# Designing a minibinder against YacL

The target is YacL, a protein of the UPF0231 family. The sequence used here may represent a single domain.

Target sequence: MDYEFLRDITGVVKVRMSMGHEVVGHWFNEEVKENLALLDEVEQAAHALKGSERSWQRAGHEYTLWMDGEEVMVRANQLEFAGDEMEEGMNYYDEESLSLCGVEDFLQVVAAYRNFVQQK

The site spans several β-strands and a long loop running roughly from Q78 to S97, with helical residues nearby. It mixes hydrophobic and aromatic side chains with many acidic ones. The starting binder has 69 residues, forming two helices and a C-terminal loop.

Starting binder: SAYIVKAIEKILLDLWIAYRLILFRLERRGLGGSAEGRAAQAIIDISTAAMDALRERYPEYFKNYRRRQ

Nothing here is measured in the lab: all structures are predicted, and each effect is judged by how a model scores the interface. Each round applies substitutions to the reference, the best design so far. Substitutions always refer to the binder.

## Round 1: L21V, F24K, R25K

This variant scores far below the reference and has no reliable pose. In the reference, all three positions lie on helix 1: L21 packs against target W66, E71 and M73, F24 rests on E71, L100 and C101, and R25 forms salt bridges with D68 and E71. Shortening the leucine and putting a charge in place of the ring plausibly undermine this packing, though the three effects cannot be separated.

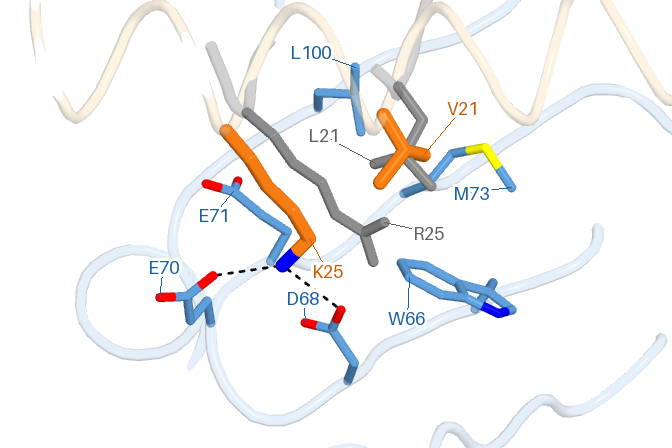
R25K and L21V near target W66, D68, E71 and M73, with old side chains in gray, new ones in orange and target residues in blue. In every panel, a dashed line is a polar contact in that particular model; some don't hold up in repeat predictions, and the text doesn't count them.

## Round 2: R67H

Predicted affinity is essentially unchanged. Neither arginine nor histidine at this position in the binder's loop holds a steady contact with the target, so there is little to gain or lose.

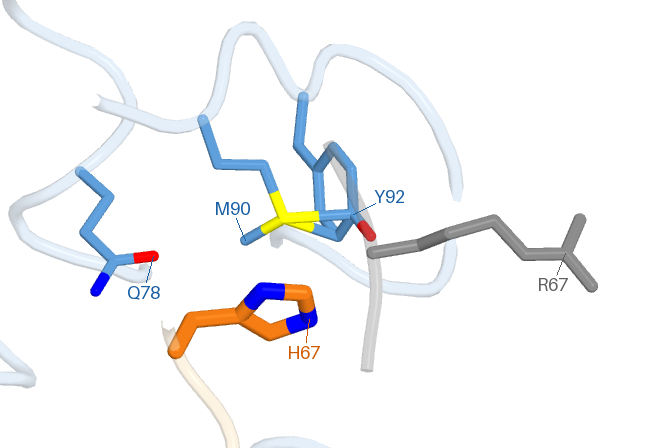
R67H near target Q78, M90 and Y92, with the old binder overlaid on the new pose.

## Round 3: R28Q, M51L, R66Y

The design ranks lower. On helix 1, R28 forms salt bridges with target E71 and E104 and a hydrogen bond to the E70 backbone. Neutral Q28 keeps none of these, and binder R29 also loses its bridge to E71.

On helix 2, L51 packs against target Y93 as methionine does. In the loop, Y66 packs against and hydrogen-bonds to target Y92, which arginine only grazes. Helix 1 also gains packing on target L79 and L98. The lost charge pairs probably outweigh these additions.

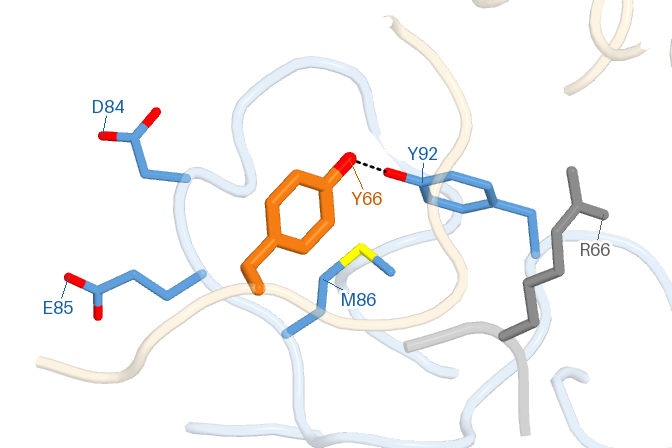
R66Y near target D84, E85, M86 and Y92, with the old binder overlaid on the new pose.

## Round 4: K6P

The variant ranks level with the reference, although its pose shifts. K6 only brushes target D84, and proline makes no steady contact. Proline usually disrupts helices, but may be tolerated this close to the start of helix 1.

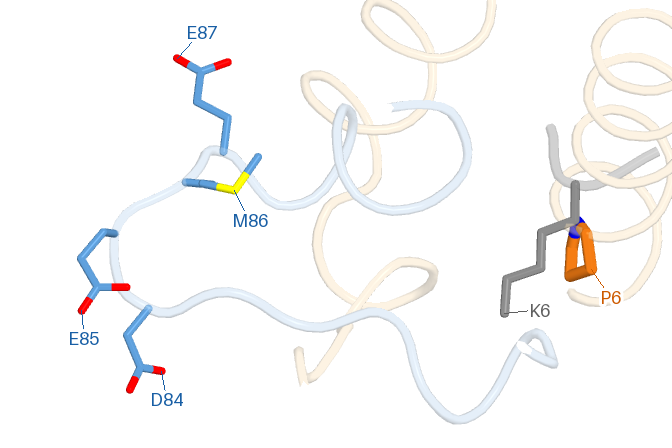
K6P beside target D84, E85, M86 and E87.

## Round 5: Y61F

Predicted affinity holds steady. The substitution removes a hydroxyl from a binder loop residue that has no lasting target contact with either ring.

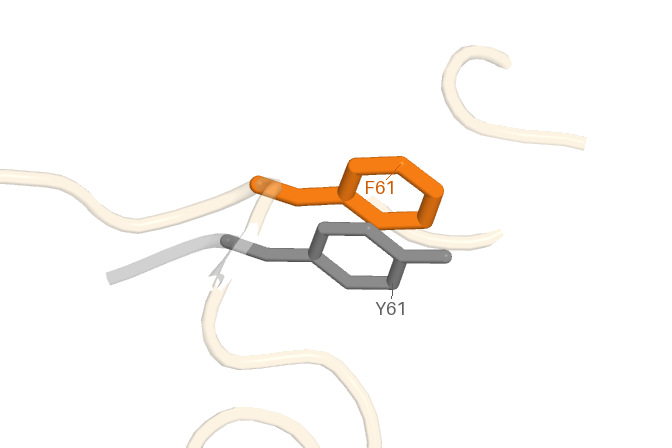
Y61F, with no target residue close enough to draw.

## Round 6: D14I, R28H, R67Y

Predicted affinity falls sharply, and the model finds no convincing pose. Binder D14, on helix 1, and R67, in the loop, have no steady target contacts in the reference. R28 is the obvious suspect, since histidine is shorter and mostly neutral, a poor partner for target E71 and E104. The other two substitutions may also contribute.

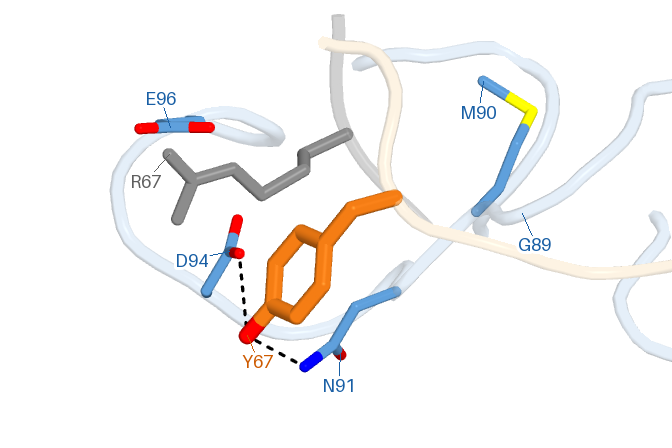
R67Y near target G89, M90, N91, D94 and E96.

## Round 7: K6F, I17V, D52R

Together these substitutions are expected to hurt. F6 makes no steady contact, and V17, midway along helix 1, keeps the isoleucine's packing on target M73 and L98. On helix 2, R52 loses the aspartate's hydrogen bond to target Y93. The pose also shifts, and binder R29 loses its salt bridge to target E71. The missing polar contacts could explain the decline, but no single substitution can be blamed.

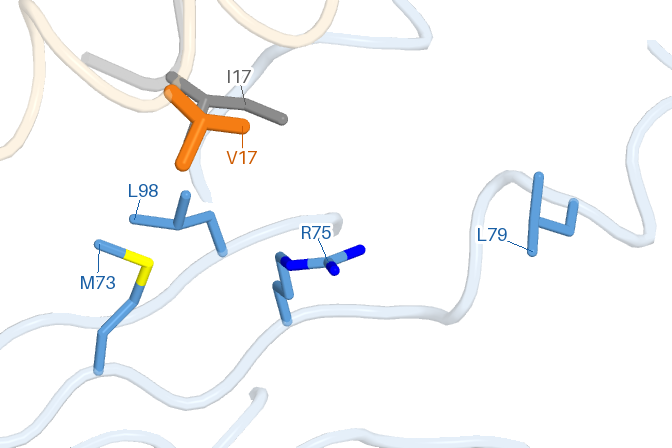
I17V among target M73, R75, L79 and L98.

## Round 8: K6F, L21I, F24R

The design ranks far lower, with no dependable pose. As in round 1, binder L21 becomes β-branched and F24 becomes positively charged. Despite the target's acidity, a charged side chain seems a poor replacement for the ring lying against target L100 and C101. Isoleucine may also fit less well beside target W66, and the role of K6F is unresolved.

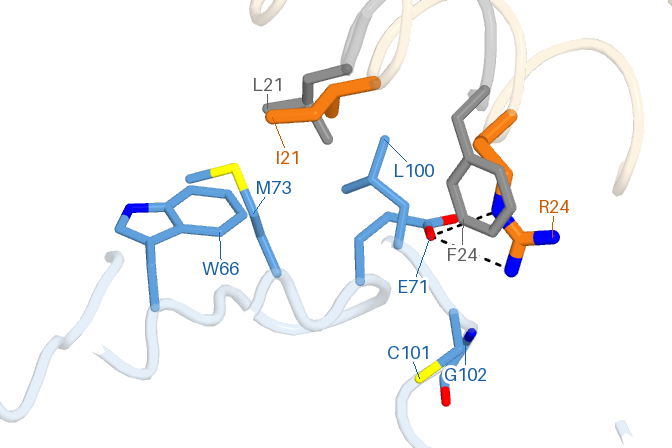
F24R and L21I near target W66, E71, M73, L100 and C101.

## Round 9: N64H

There is no appreciable change in predicted affinity. In the binder's loop, N64 packs against target E88 and G89, whereas histidine only skims M86, E87, E88 and M90. The asparagine's packing appears to contribute little.

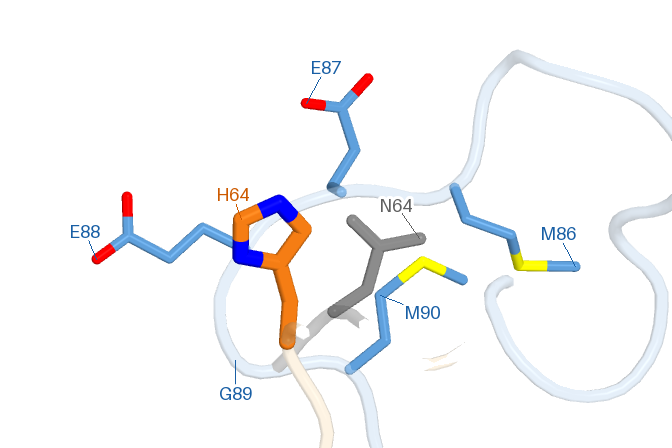
N64H beside the target loop from M86 to M90.

## Round 10: R28H

Alone, this substitution scores below the reference. H28 makes no steady contact, giving up the salt bridges to target E71 and E104 and the hydrogen bond to the E70 backbone. This isolates position 28 and suggests that arginine's reach and charge matter there, consistent with round 3. The drop is smaller than in round 6, so the accompanying substitutions probably added to that loss.

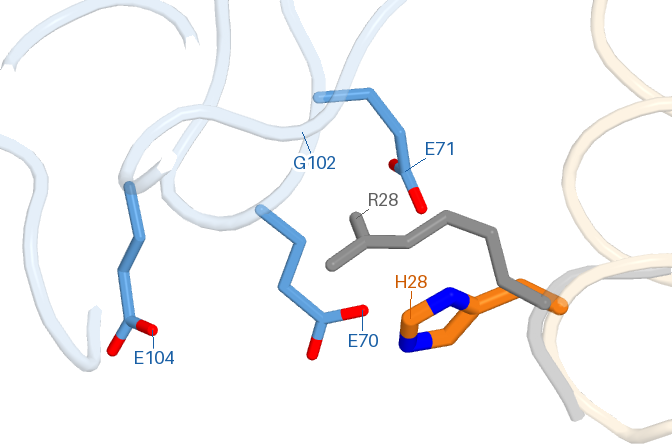
R28H facing target E70, E71, G102 and E104.

## Round 11: N64M

The variant scores about the same as the reference. Methionine trades the packing on target E88 and G89 for a glancing contact with Y92, and the pose shifts. With round 9, this suggests a permissive position.

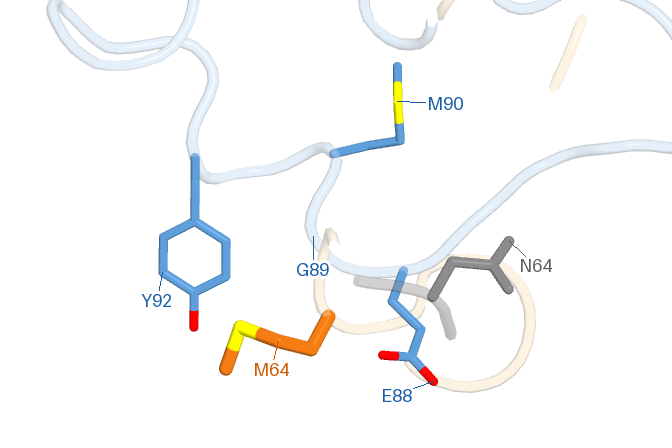
N64M near target E88, G89, M90 and Y92.

## Round 12: D14W

Predicted affinity neither rises nor falls appreciably. Tryptophan packs against target R75 and E80, where aspartate has no steady partner, while binder R29 loses its bridge to target E71. These changes may offset each other, or both may be minor.

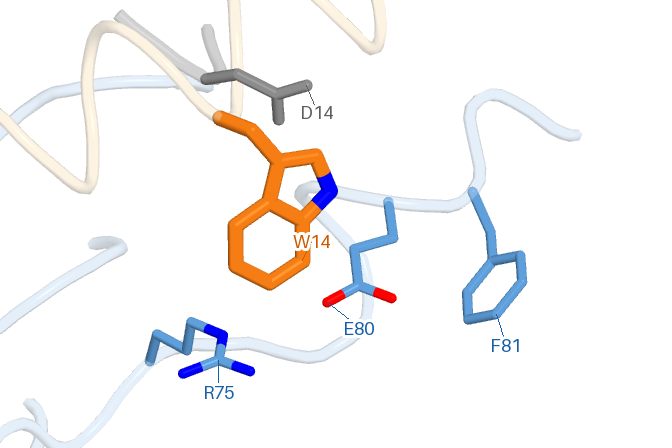
D14W beside target R75, E80 and F81.

## Round 13: E9A

The ranking stays about the same. On helix 1, E9 has no steady contact, while alanine packs against target F81 and M90 in a shifted pose. Binder K6 and F62 also reach target M90, and D52 gains a hydrogen bond to target Y92. The contacts do not explain why these additions bring no benefit. The starting design is still the reference.

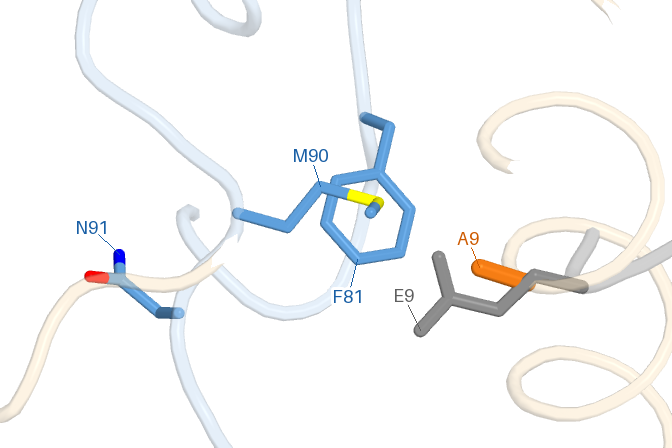
E9A near target F81, M90 and N91.

## Round 14: I17A

Predicted affinity increases, and this variant becomes the reference. Isoleucine packs against target M73 and L98, whereas alanine sits against R75. Its neighbours on helix 1 rearrange too: D14 gains a salt bridge to target R75, L13 moves from target L79 to Q78, and L21 exchanges steady packing on target M73 for L100.

A likely reading is that the small side chain lets the helix settle differently on the strands, bringing the charge pair within reach. Valine in round 7 kept the old packing, although it was never tried alone.

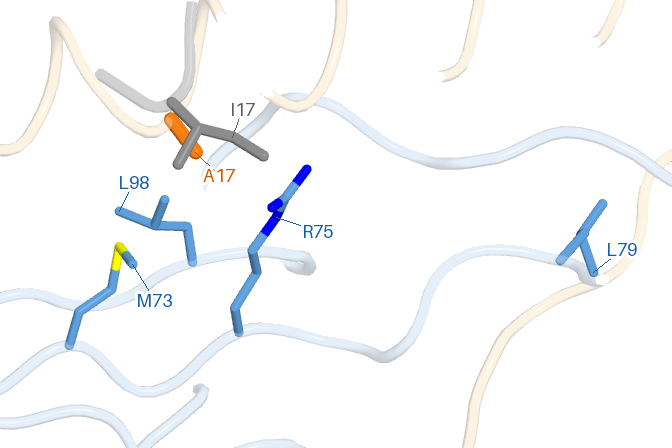
I17A among target M73, R75, L79 and L98.

## Round 15: Y3R, E9D, K10N

Built on I17A, this design ranks higher again and becomes the reference. Near the start of helix 1, R3 keeps the tyrosine's packing on target F81 and adds a hydrogen bond to the G83 backbone. K10 now only grazes target Q78, while N10 packs against it and makes a backbone hydrogen bond. D9 has no steady contact, giving up the glutamate's faint touch on target N91. Binder D52 also gains a backbone hydrogen bond with target Y93.

The added hydrogen bonds plausibly secure the binder against the long target loop, but the gain belongs to the three substitutions as a set.

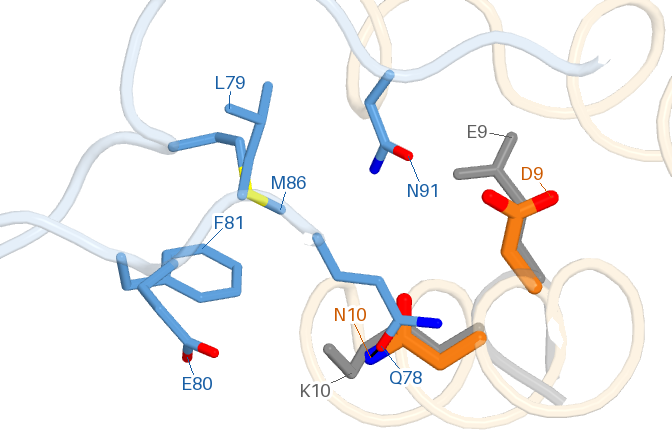
K10N and E9D near target Q78, L79, F81 and N91.

## Round 16: F24P

Predicted affinity decreases steeply, and no trustworthy pose remains. Proline removes the ring that covers target E71, L100 and C101. It also lacks the backbone NH needed within a helix, so the loss could reflect missing packing, a distorted helix 1, or both.

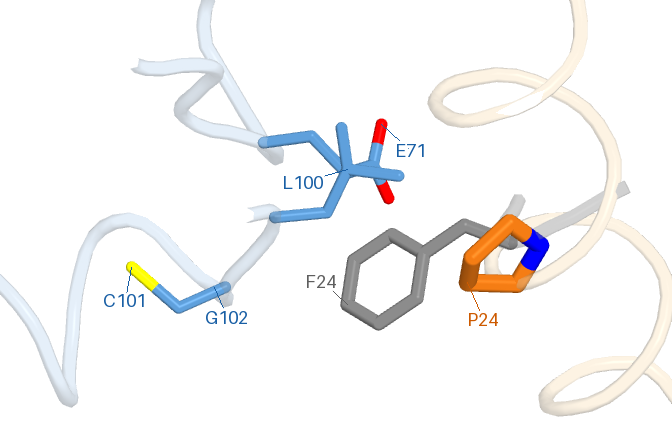
F24P near target E71, L100, C101 and G102, with the variant overlaid on the earlier design's pose.

## Round 17: L21K, F24Q, R66L

The variant scores far below the reference and cannot be placed with confidence. In the reference, binder L21 packs against target W66, E71, M73 and L100, with F24 alongside. Lysine and glutamine would put polar groups on this largely hydrophobic patch, the likeliest cause. Binder R66 packs against target G89 and shares a backbone-to-backbone hydrogen bond with it, a bond leucine could in principle keep.

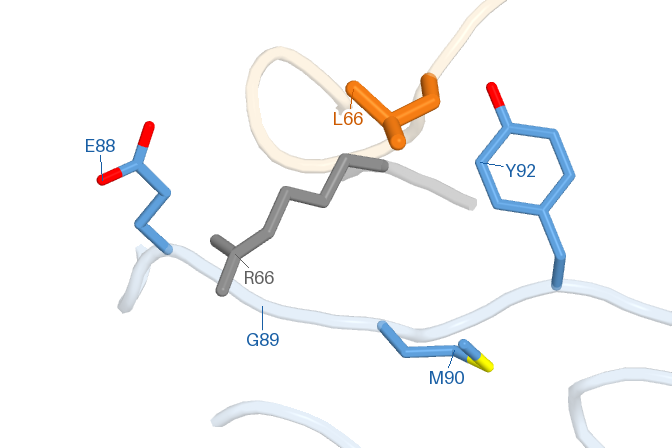
R66L near target E88, G89, M90 and Y92, with the variant overlaid on the earlier design's pose.

## The final design

The best design comes from round 15 and carries Y3R, E9D, K10N and I17A. It ranks far above the start, with a confidently predicted interface.

Final binder: SARIVKAIDNILLDLWAAYRLILFRLERRGLGGSAEGRAAQAIIDISTAAMDALRERYPEYFKNYRRRQ

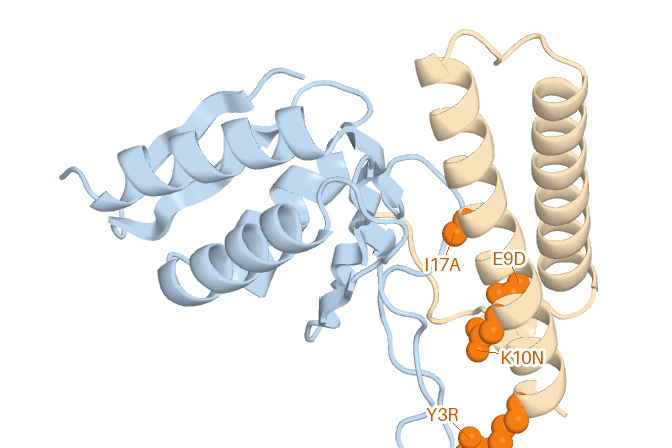
The final complex, with the target in pale blue, the binder in pale orange and side chains that differ from the start as orange spheres.

## What the predictions favor

The predictions favor a hydrophobic centre on helix 1, with binder L21 and F24 against target W66, M73, L100 and C101. Every variant replacing F24 ranks far lower, so charged, polar and proline replacements are best avoided. L21 only ever changes together with F24, which leaves its own importance less certain.

Beside this centre, the target's acidic D68, E71 and E104 suit long, positive side chains. Binder R25, R28 and R29 supply them, and the evidence is clearest for R28, where histidine alone lowers predicted affinity.

At binder position 17, alanine is favored over isoleucine, with D14 pairing with target R75. R3 and N10, introduced together with D9, add hydrogen bonds at target G83 and Q78. Target Y93 is surrounded by binder L13, W16, T48, M51, D52 and R55, an arrangement worth preserving, although none of these is tested alone.

The binder's loop makes several contacts in the final model, yet the single substitutions tried at 61, 64 and 67 on the starting design have little effect. Extra contacts alone do not reliably raise predicted affinity. The favored design keeps F24 and R28, has a small residue at 17, and offers hydrogen-bonding side chains near the start of helix 1.